# A nanobody against a bacterial GrdX family protein

How does a binder grip a surface that offers few large hydrophobic groups and many polar ones? This site on a bacterial GrdX family protein combines a helix, a strand and their flanking loops. Burying its backbone groups and charged side chains strips them of water, so a nanobody must supply new polar partners while fitting the nonpolar patches between them. All structures and binding outcomes here are computed predictions, not experimental measurements.

Target sequence: MERVIITNNPRVLSQYEKVIYIDSDMRDVLVKTRSLIHSGSRLVTYPLGASLRVLFSPYRSIVVDVGDGDMDLEHVEIIETSIVKYDQHMNTRNVDVKNASDYAFIDLELLKSALVESGQAVG

Starting nanobody: EVKLVESGGGLVQPGGSLRLSCAASGSTSDIYIQGWYRQTPGKQRDLVADISRRGLANYGDSVKGRFTISRDNTKNTVYLQMNSLKPEDTAVYYCYGTGGLGLRYWGQGTQVTVSS

Co-folded model of the target and the binder:
């Protein structure tokens, strides 16, 4: 499997080459990730962070191991649940675009941490 | 194919200003980031500044507050306004761009020299 970053964060695109960049909102990052997981890729990081503050961010970076093997049903459940949780939280809320630069920096730093801790993959 | 063409380099005295331009041509719909790295002999390239298609700017620590990056989407051109130039800003400045699959495009470089 090849490890790839699925992201809409321009700061991640500027620093990493193994990237699938989504020039759209965070939901489209989740949707692209879902497509990969259904096709046999595996999550390395959780699609949504633990912090509620991160849900207001316009940016998300998700690390996957891209493959074409059998579907991992635990990872399918995680990504499907993540999209449902995202939609429920953001149904009546707006992303915090005023602080976009700070969120882009935070997302990049969390991604760097996750890549260092790559053996702590989902599932 | 994408081509990046830099202009605006040159010799300037300390405290002076220069404005660099980087025009992108070719398959520019695939470029999401444009900006500059700089390199002095014997050192790695350092990020100077870049800007996303949607206008999110990012700066290297050594140039914050002195340099400003901007873009003109109608001309596919990115500008770097360099103010309060110091001798340590002397370098070859390379325009770069990135596509959605991480492909990197580089210009040929333009020399900026800050010397009295």
């Amino acid at each position: 499997m090849e490890r790839v970053i699925i992201t809409n964060n321009p700061r991640v695109l500027s620093q990493y080459e193994k990237v699938i960049y989504i020039d759209s909102d965070m939901r489209d990052v989740l949707v692209k990730t879902r497509s990969l997981i259904h096709s046999g890729s595996r999550l390395v990081t959780y699609p949504l962070g633990a912090s509620l503050r991160v849900l207001f961010s316009p940016y998300r970076s998700i690390v996957v191991d891209v493959g074409d093997g059998d579907m991992d049903l635990e990872h399918v459940e995680i990504i499907e649940t993540s999209i449902v949780k995202y939609d429920q939280h953001m149904n009546t809320r707006n992303v915090d675009v005023k602080n976009a630069s700070d969120y882009a920096f935070i997302d990049l730093e969390l991604l760097k941490s996750a890549l260092v801790e790559s053996g702590q993959a989902v599932g | 194919e994408v081509k990046l063409v830099e202009s605006g380099g040159g010799l300037v005295q300390p405290g002076g200003s220069l404005r660099l331009s980087c025009a992108a041509s070719g398959s520019t719909s695939d470029i999401y980031i444009q900006g500059w790295y700089r390199q002095t002999p014997g050192k790695q390239r350092d990020l100077v500044a870049d800007i996303s298609r949607r206008g999110l700017a990012n700066y290297g620590d050594s140039v914050k507050g002195r340099f400003t990056i901007s873009r003109d989407n109608t001309k596919n051109t990115v500008y770097l306004q360099m103010n309060s130039l110091k001798p340590e800003d002397t370098a070859v400045y390379y325009c770069y761009g990135t596509g959605g699959l991480g492909l990197r495009y580089w210009g040929q470089g333009t020399q900026v020299t800050v010397s009295s």

Numbering runs sequentially along each chain, without an antibody numbering scheme. Target residues are labeled as such, and all others belong to the nanobody, whose binding loops are CDR1, CDR2 and CDR3. Each candidate is made from, and compared with, the best design so far, called the working design.

## The three loops across the site

The first candidate combines Tyr32Ile in CDR1, Leu56Phe in CDR2, and Thr98Ile and Leu101Asn in CDR3. Tyr32 lies against target Tyr21 and Asp23, Leu56 against target Pro10, Tyr59 and Ser101, and Thr98 against target Leu13, while Leu101 grazes target Glu17, Val19 and Ile20. The calculation strongly disfavors the set and finds no reliable binding mode. Several nonpolar contacts change shape at once, so no single replacement can be blamed.

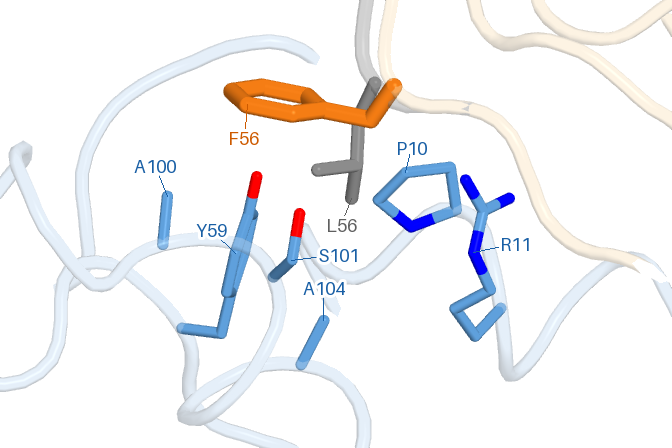
Leu56Phe near target Pro10, Tyr59 and Ser101, with the old side chain in gray, the new one in orange and target residues in blue. Each close-up shows one of several predicted models, with close polar atoms joined by dashes; a bond that most other predictions lack is treated as absent in the text.

Next come Tyr32Phe, which removes the hydroxyl from the ring beside target Tyr21 and Asp23, and Arg104Lys in CDR3, where arginine hydrogen-bonds to the backbone of target Leu13, Ser14 and Tyr16. The pair is favored and enters the working design. Phe32 keeps the ring's contacts, and Lys104 trades the backbone bonds for a salt bridge with target Glu17. Gly100 loses its backbone bond to target Tyr21, while Leu101 pairs with the backbone of target Glu17 and Val19. The charge pair or the shifted loop may help, though the two replacements cannot be separated.

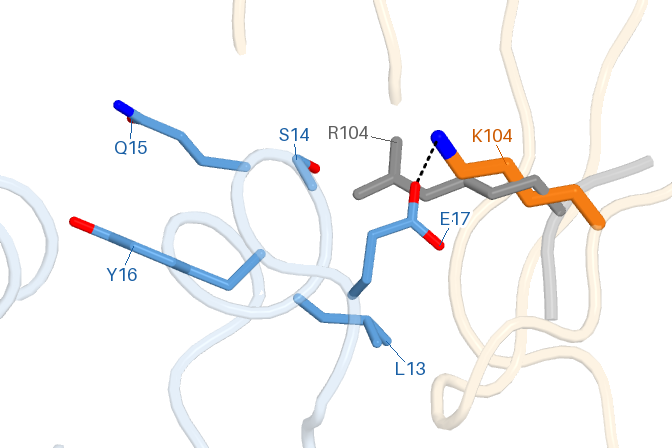
Arg104Lys beside target Leu13, Ser14, Tyr16 and Glu17.

Leu56Val shortens the side chain at target Pro10 and arrives with Tyr96His, Gly100Pro and Leu101Pro in CDR3. Tyr96 brushes target Ser14, Gly100 skims target Leu13, Glu17 and Val19, and Leu101 makes its new backbone bonds. This candidate is heavily disfavored, with no dependable placement on the target. Proline has no amide hydrogen to donate and stiffens the chain, so consecutive prolines plausibly disrupt the backbone pairing.

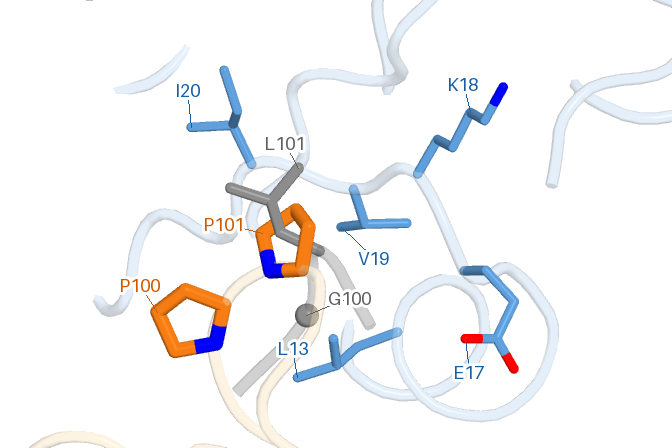
Leu101Pro and Gly100Pro laid onto the earlier design's pose, near target Glu17, Val19 and Ile20.

## CDR2 and the target's Pro10 and Arg11

Asn58Thr alters only a CDR2 residue that rests against target Arg11 and hydrogen-bonds to it. The calculation disfavors it. Thr58 hardly reaches the arginine, which suggests that a short, branched side chain cannot stand in for the longer amide.

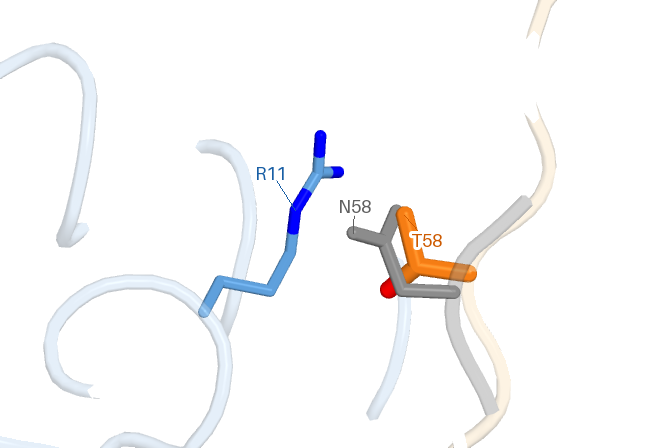
Asn58Thr beside target Arg11.

The following candidate carries Phe32Leu, Arg54Gln, Leu56Phe and Gly102Glu. Phe32 and Leu56 hold the contacts already described. Arg54, in CDR2, forms a salt bridge with target Asp23 and bonds to its backbone, and Gly102, in CDR3, pairs with the backbone of target Glu17. The result is strongly disfavored, and no credible complex emerges. Removing a positive charge near one target acid while adding a negative charge near another could contribute.

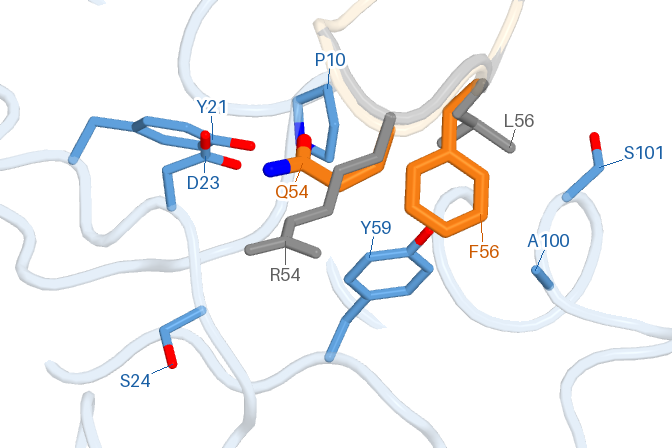
Leu56Phe and Arg54Gln laid onto the earlier design's pose, near target Pro10, Asp23 and Tyr59.

Phe32Tyr restores the original ring beside target Tyr21, while Leu56Val shortens the side chain that meets target Pro10, Tyr59 and Ser101. Together they are disfavored by a wide margin, again without a trustworthy pose. Because the starting design accommodates Tyr32, suspicion falls mainly on valine, which may be too short to span these residues.

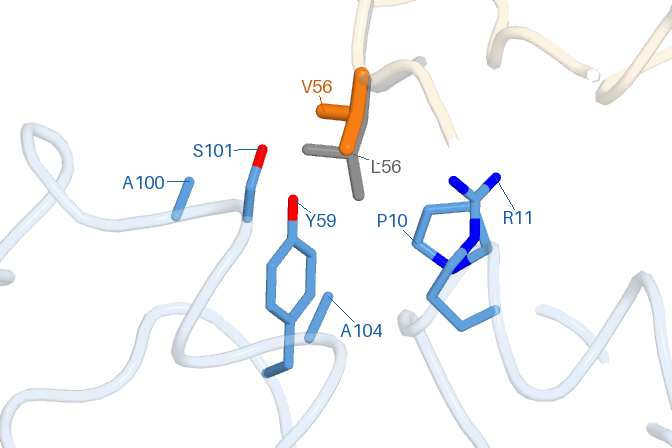
Leu56Val among target Pro10, Tyr59 and Ser101.

## Around the target's Leu13 and Tyr21

In CDR3, Thr98Ala shrinks a residue lying against target Leu13, and Gly100Arg adds a long side chain where glycine makes only glancing contact. The calculation favors this candidate, and both replacements are carried forward. Ala98 still meets target Leu13, and Arg100 restores the backbone bond to target Tyr21. Lys104 now bonds to the backbone of target Leu13 and Tyr16, while Leu101 gives up its backbone pairing. The gain may come from reseating the loop as a whole, since no salt bridge appears for the new arginine.

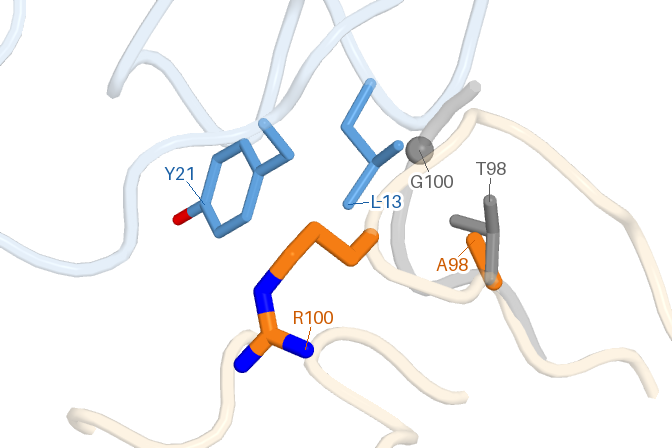
Gly100Arg and Thr98Ala near target Leu13 and Tyr21, with the old binder laid onto the new pose.

Leu56Glu puts a charge where leucine now touches target Pro10, Arg11, Tyr59, Ala100 and Ser101. With it, Arg100Gly removes the side chain from the residue paired with target Tyr21. The combination is sharply disfavored. Gly100 keeps the backbone bond, Glu56 hydrogen-bonds to target Tyr59, and Asp50 gains a salt bridge with target Arg11. These polar gains apparently fail to repay the loss of leucine's packing, the arginine side chain, or both.

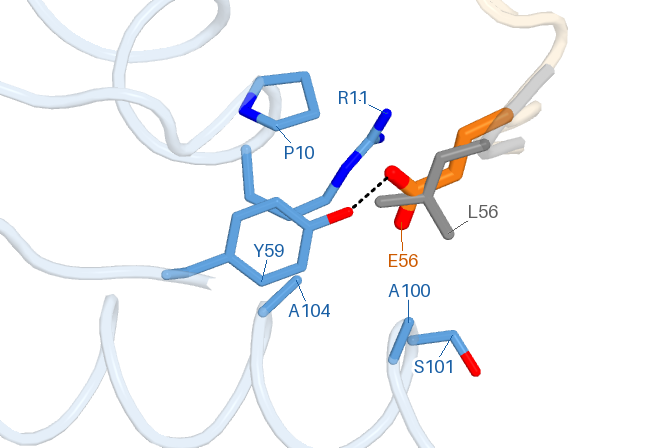
Leu56Glu among target Pro10, Arg11, Tyr59 and Ser101.

Ile33Val removes one methyl group from a CDR1 residue that sits against target Pro10 and Leu13. It is favored, so the working design takes on Val33. The same target residues remain in contact. The contacts do not explain the gain, although a smaller side chain might let the helix settle more comfortably.

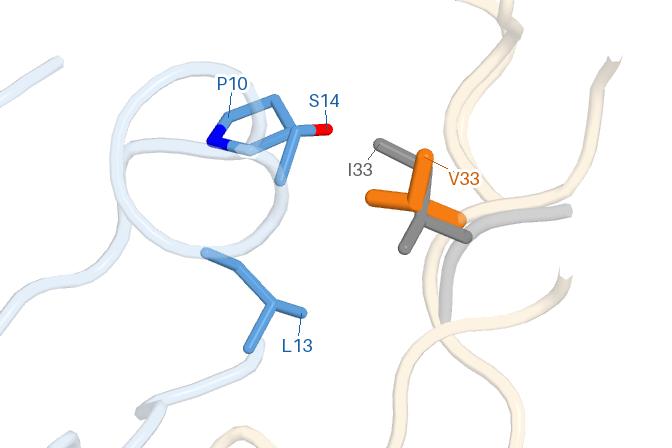
Ile33Val beside target Pro10, Leu13 and Ser14.

Val33Gln makes that same position polar, alongside Arg54Asn at target Asp23, Asn58Tyr at target Arg11, and Leu101Phe, where leucine only grazes target Glu17, Val19 and Ile20. This set is disfavored by the calculation. Gln33 bonds to target Ser14 and the backbone of target Pro10, and Phe101 leans on target Ile20. However, Tyr58 lacks the hydrogen bond to target Arg11, and Asn54 nearly loses target Asp23, although Arg53 takes over the salt bridge. The new interactions seem not to offset those surrendered.

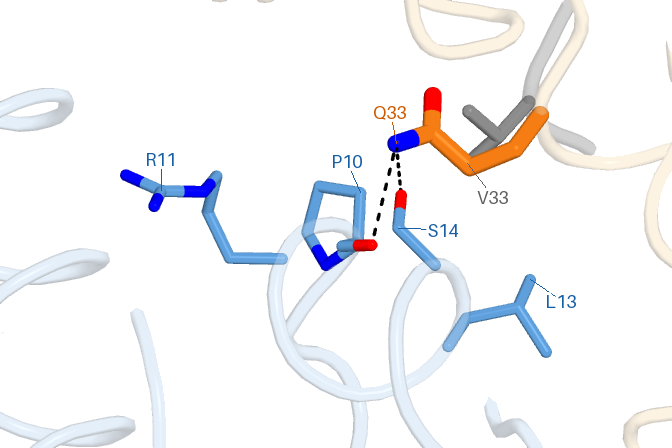
Val33Gln near target Pro10, Leu13 and Ser14.

## The target's strand edge and Ser14

Leu101Ile and Gly102Tyr reshape a stretch of CDR3 that lightly touches the target around Glu17 and Val19. The calculation comes out strongly against them. Tyr102 reaches target Glu2, Val4, Lys18 and Val19 and pairs with the backbone of the last. Elsewhere, Leu56 loses target Ala100 and Lys104 stops resting on target Ser14. The ring may gain its contacts by displacing the rest of the binder.

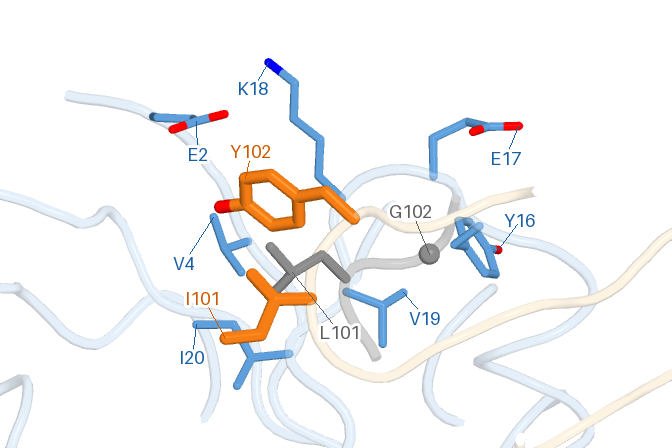
Gly102Tyr and Leu101Ile near target Glu2, Val4, Lys18 and Val19.

Val33Phe and Asp50Tyr bring rings to the target helix, where Val33 meets target Pro10 and Leu13, and Asp50, in CDR2, hydrogen-bonds to target Ser14. This candidate is heavily disfavored and cannot be placed with confidence. Crowding is a likely cause, as both side chains grow considerably.

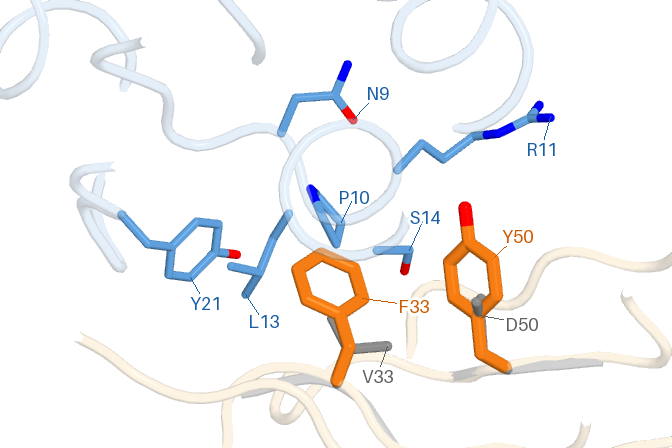
Val33Phe and Asp50Tyr laid onto the earlier design's pose, near target Pro10, Leu13 and Ser14.

Ala57Thr enlarges a CDR2 residue that makes faint contact with target Ser101. The calculation is essentially indifferent, and the working design keeps alanine. Threonine's contact is just as faint, consistent with a position on the rim of the interface.

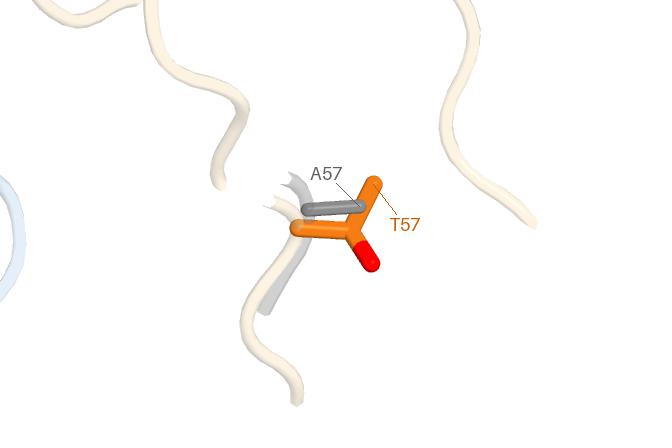
Ala57Thr, with no target residue close enough to be drawn.

Asp50His changes only the carboxylate that bonds to target Ser14. It is strongly disfavored, leaving no convincing bound arrangement. Histidine can form hydrogen bonds, but it is bulkier and lacks the negative charge. Size, charge or bonding geometry probably matters here, and the effect belongs to this position alone.

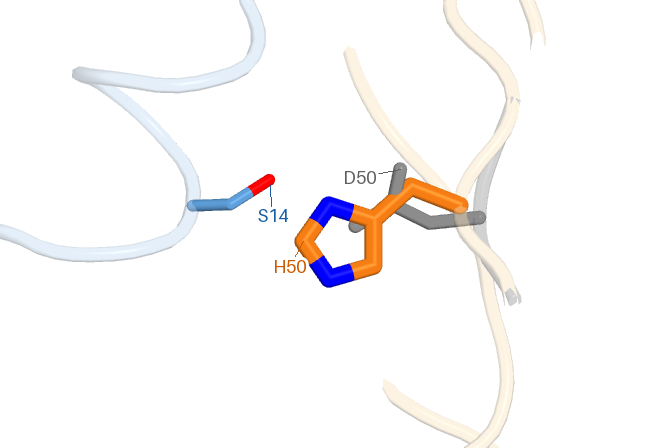
Asp50His laid onto the earlier design's pose, beside target Ser14.

Val33Asn and Ala98Lys replace two small nonpolar residues that touch target Leu13, with Val33 also meeting target Pro10. The calculation disfavors them by a large margin and yields no reliable pose. An amide and a charged amine are probably costly to bury against hydrocarbon, and lysine also needs much more room.

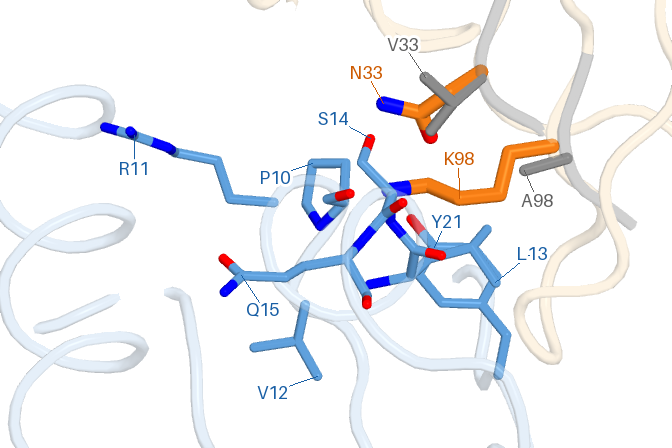
Val33Asn and Ala98Lys laid onto the earlier design's pose, near target Pro10 and Leu13.

## CDR2 and CDR3 on the helix and strand

Asp50Glu lengthens the partner of target Ser14, and Leu56Met changes the side chain at target Pro10 and Tyr59. They come with Arg100Pro, at the backbone pairing with target Tyr21, and Leu101Phe, at the light contact around target Ile20. The candidate is strongly disfavored. Glu50 and Pro100 retain their positions' hydrogen bonds, and Phe101 meets target Ile20. Met56 shifts from target Ala100 and Ser101 toward target Arg11 and Ala104, while Val33 loses target Leu13. Preserved hydrogen bonds, it seems, do not guarantee a preserved fit.

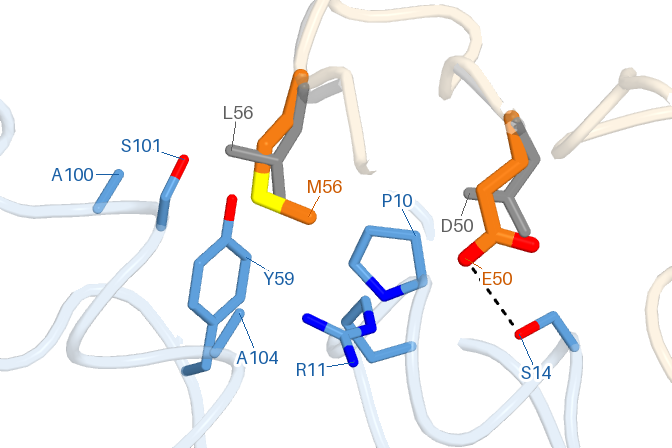
Leu56Met and Asp50Glu near target Pro10, Ser14, Tyr59 and Ala104.

Arg53His alters a CDR2 residue that now just brushes target Asp23, and Gly102Arg fills a position lightly touching target Glu17 and its neighbors. Together they are markedly disfavored. His53 bonds to target Asp23 and Arg102 forms a salt bridge with target Glu2, but Arg54 and Arg100 lose their bonds to the target backbone. As with tyrosine, a large side chain at position 102 may pull the binder away from established contacts.

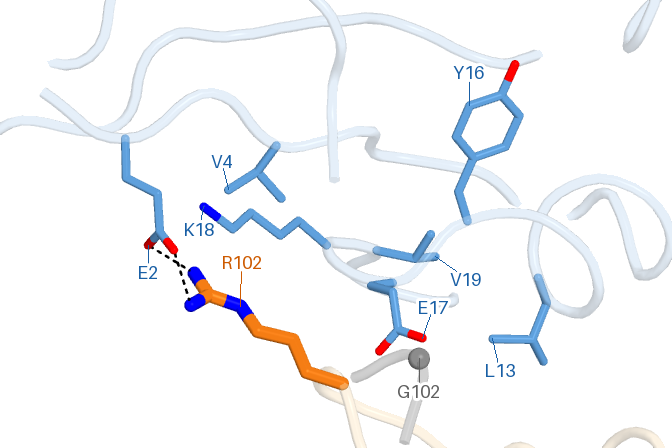
Gly102Arg near target Glu2, Glu17 and Val19.

Tyr96Phe deletes a CDR3 hydroxyl that now hydrogen-bonds to target Ser14. It is neither favored nor disfavored to any real extent, and the working design is unchanged. Phe96 and Asp50 rest against that serine, while in the framework Tyr37 bonds to its backbone and Leu47 meets target Gln15. These contacts may compensate for the missing bond.

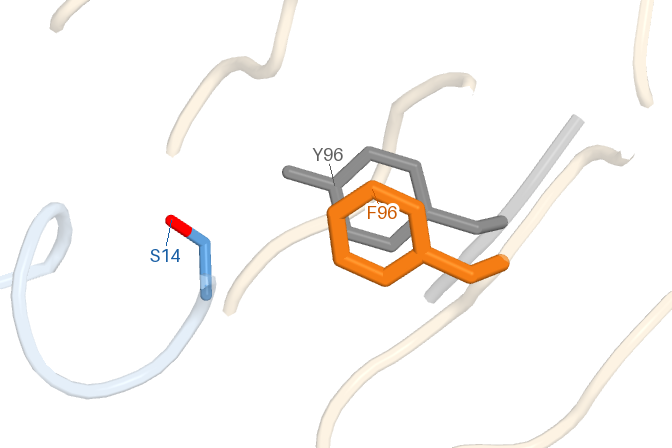
Tyr96Phe beside target Ser14.

Tyr96Phe at target Ser14 and Ala57Thr near target Ser101 now join Gln34Thr in CDR1 and Leu103Asn in CDR3, two positions without steady target contact. The calculation favors the combination, and all four are kept. Thr34 stays clear of the target, Asn103 grazes target Glu17, Tyr37 bonds to the backbone of target Ser14, and Leu101 regains its backbone bond to target Val19. Since Phe96 and Thr57 are each neutral alone, the gain presumably involves the other replacements or their combined effect, perhaps on loop shape.

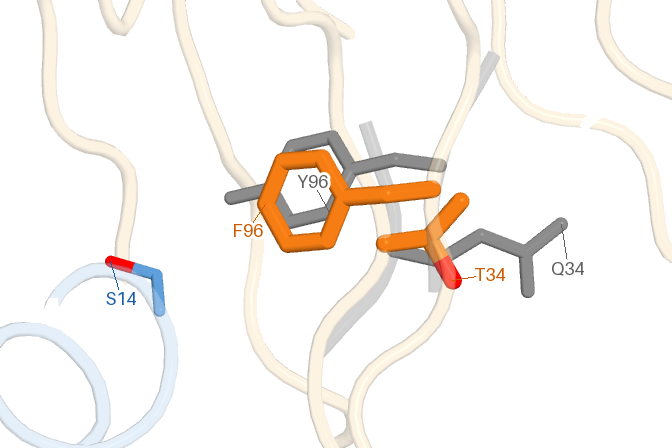
Tyr96Phe and Gln34Thr, with target Ser14.

## What this surface asks of a binder

This last candidate is the best overall. The calculation favors it strongly over the start and models its interface with confidence. It carries Tyr32Phe, Ile33Val, Gln34Thr, Ala57Thr, Tyr96Phe, Thr98Ala, Gly100Arg, Leu103Asn and Arg104Lys.

Final nanobody: EVKLVESGGGLVQPGGSLRLSCAASGSTSDIFVTGWYRQTPGKQRDLVADISRRGLTNYGDSVKGRFTISRDNTKNTVYLQMNSLKPEDTAVYYCFGAGRLGNKYWGQGTQVTVSS

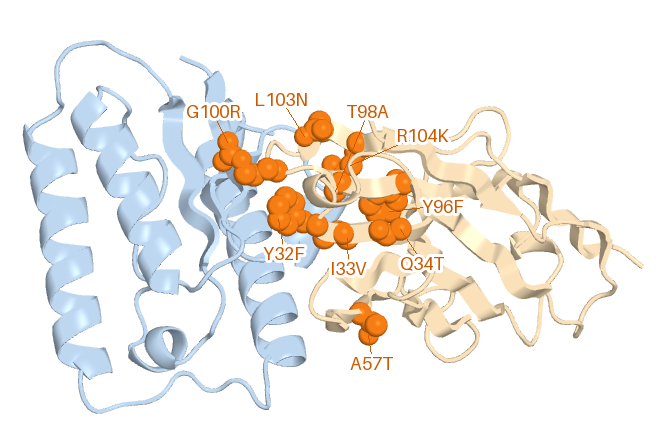
The whole final complex, with the target in pale blue, the binder in pale orange and side chains that differ from the start as orange spheres.

The predictions favor compact nonpolar side chains against target Pro10 and Leu13, supplied by Val33 and Ala98, and an aromatic ring at position 32 beside target Tyr21. They also favor keeping Leu56 between target Pro10, Tyr59, Ala100 and Ser101. Every candidate replacing it is strongly disfavored, although none changes it alone.

Among polar contacts, the clearest preferences are Asp50 at target Ser14 and Asn58 beside target Arg11, each supported by a single replacement. The favored designs also keep Arg54 at target Asp23. In the final CDR3, Arg100 and Leu101 pair with the backbone of target Tyr21 and Val19, and Lys104 bonds to the backbone of target Leu13 and Tyr16. Positions 57 and 96 tolerate the modest changes tried alone.

The predictions weigh against bulky or polar side chains at positions 33 and 98, rings at position 50, prolines in the strand-pairing part of CDR3, and replacing Gly102, though most of this evidence comes from combined replacements. Above all, they favor a close overall fit, since a new hydrogen bond or salt bridge often fails to make up for contacts lost elsewhere.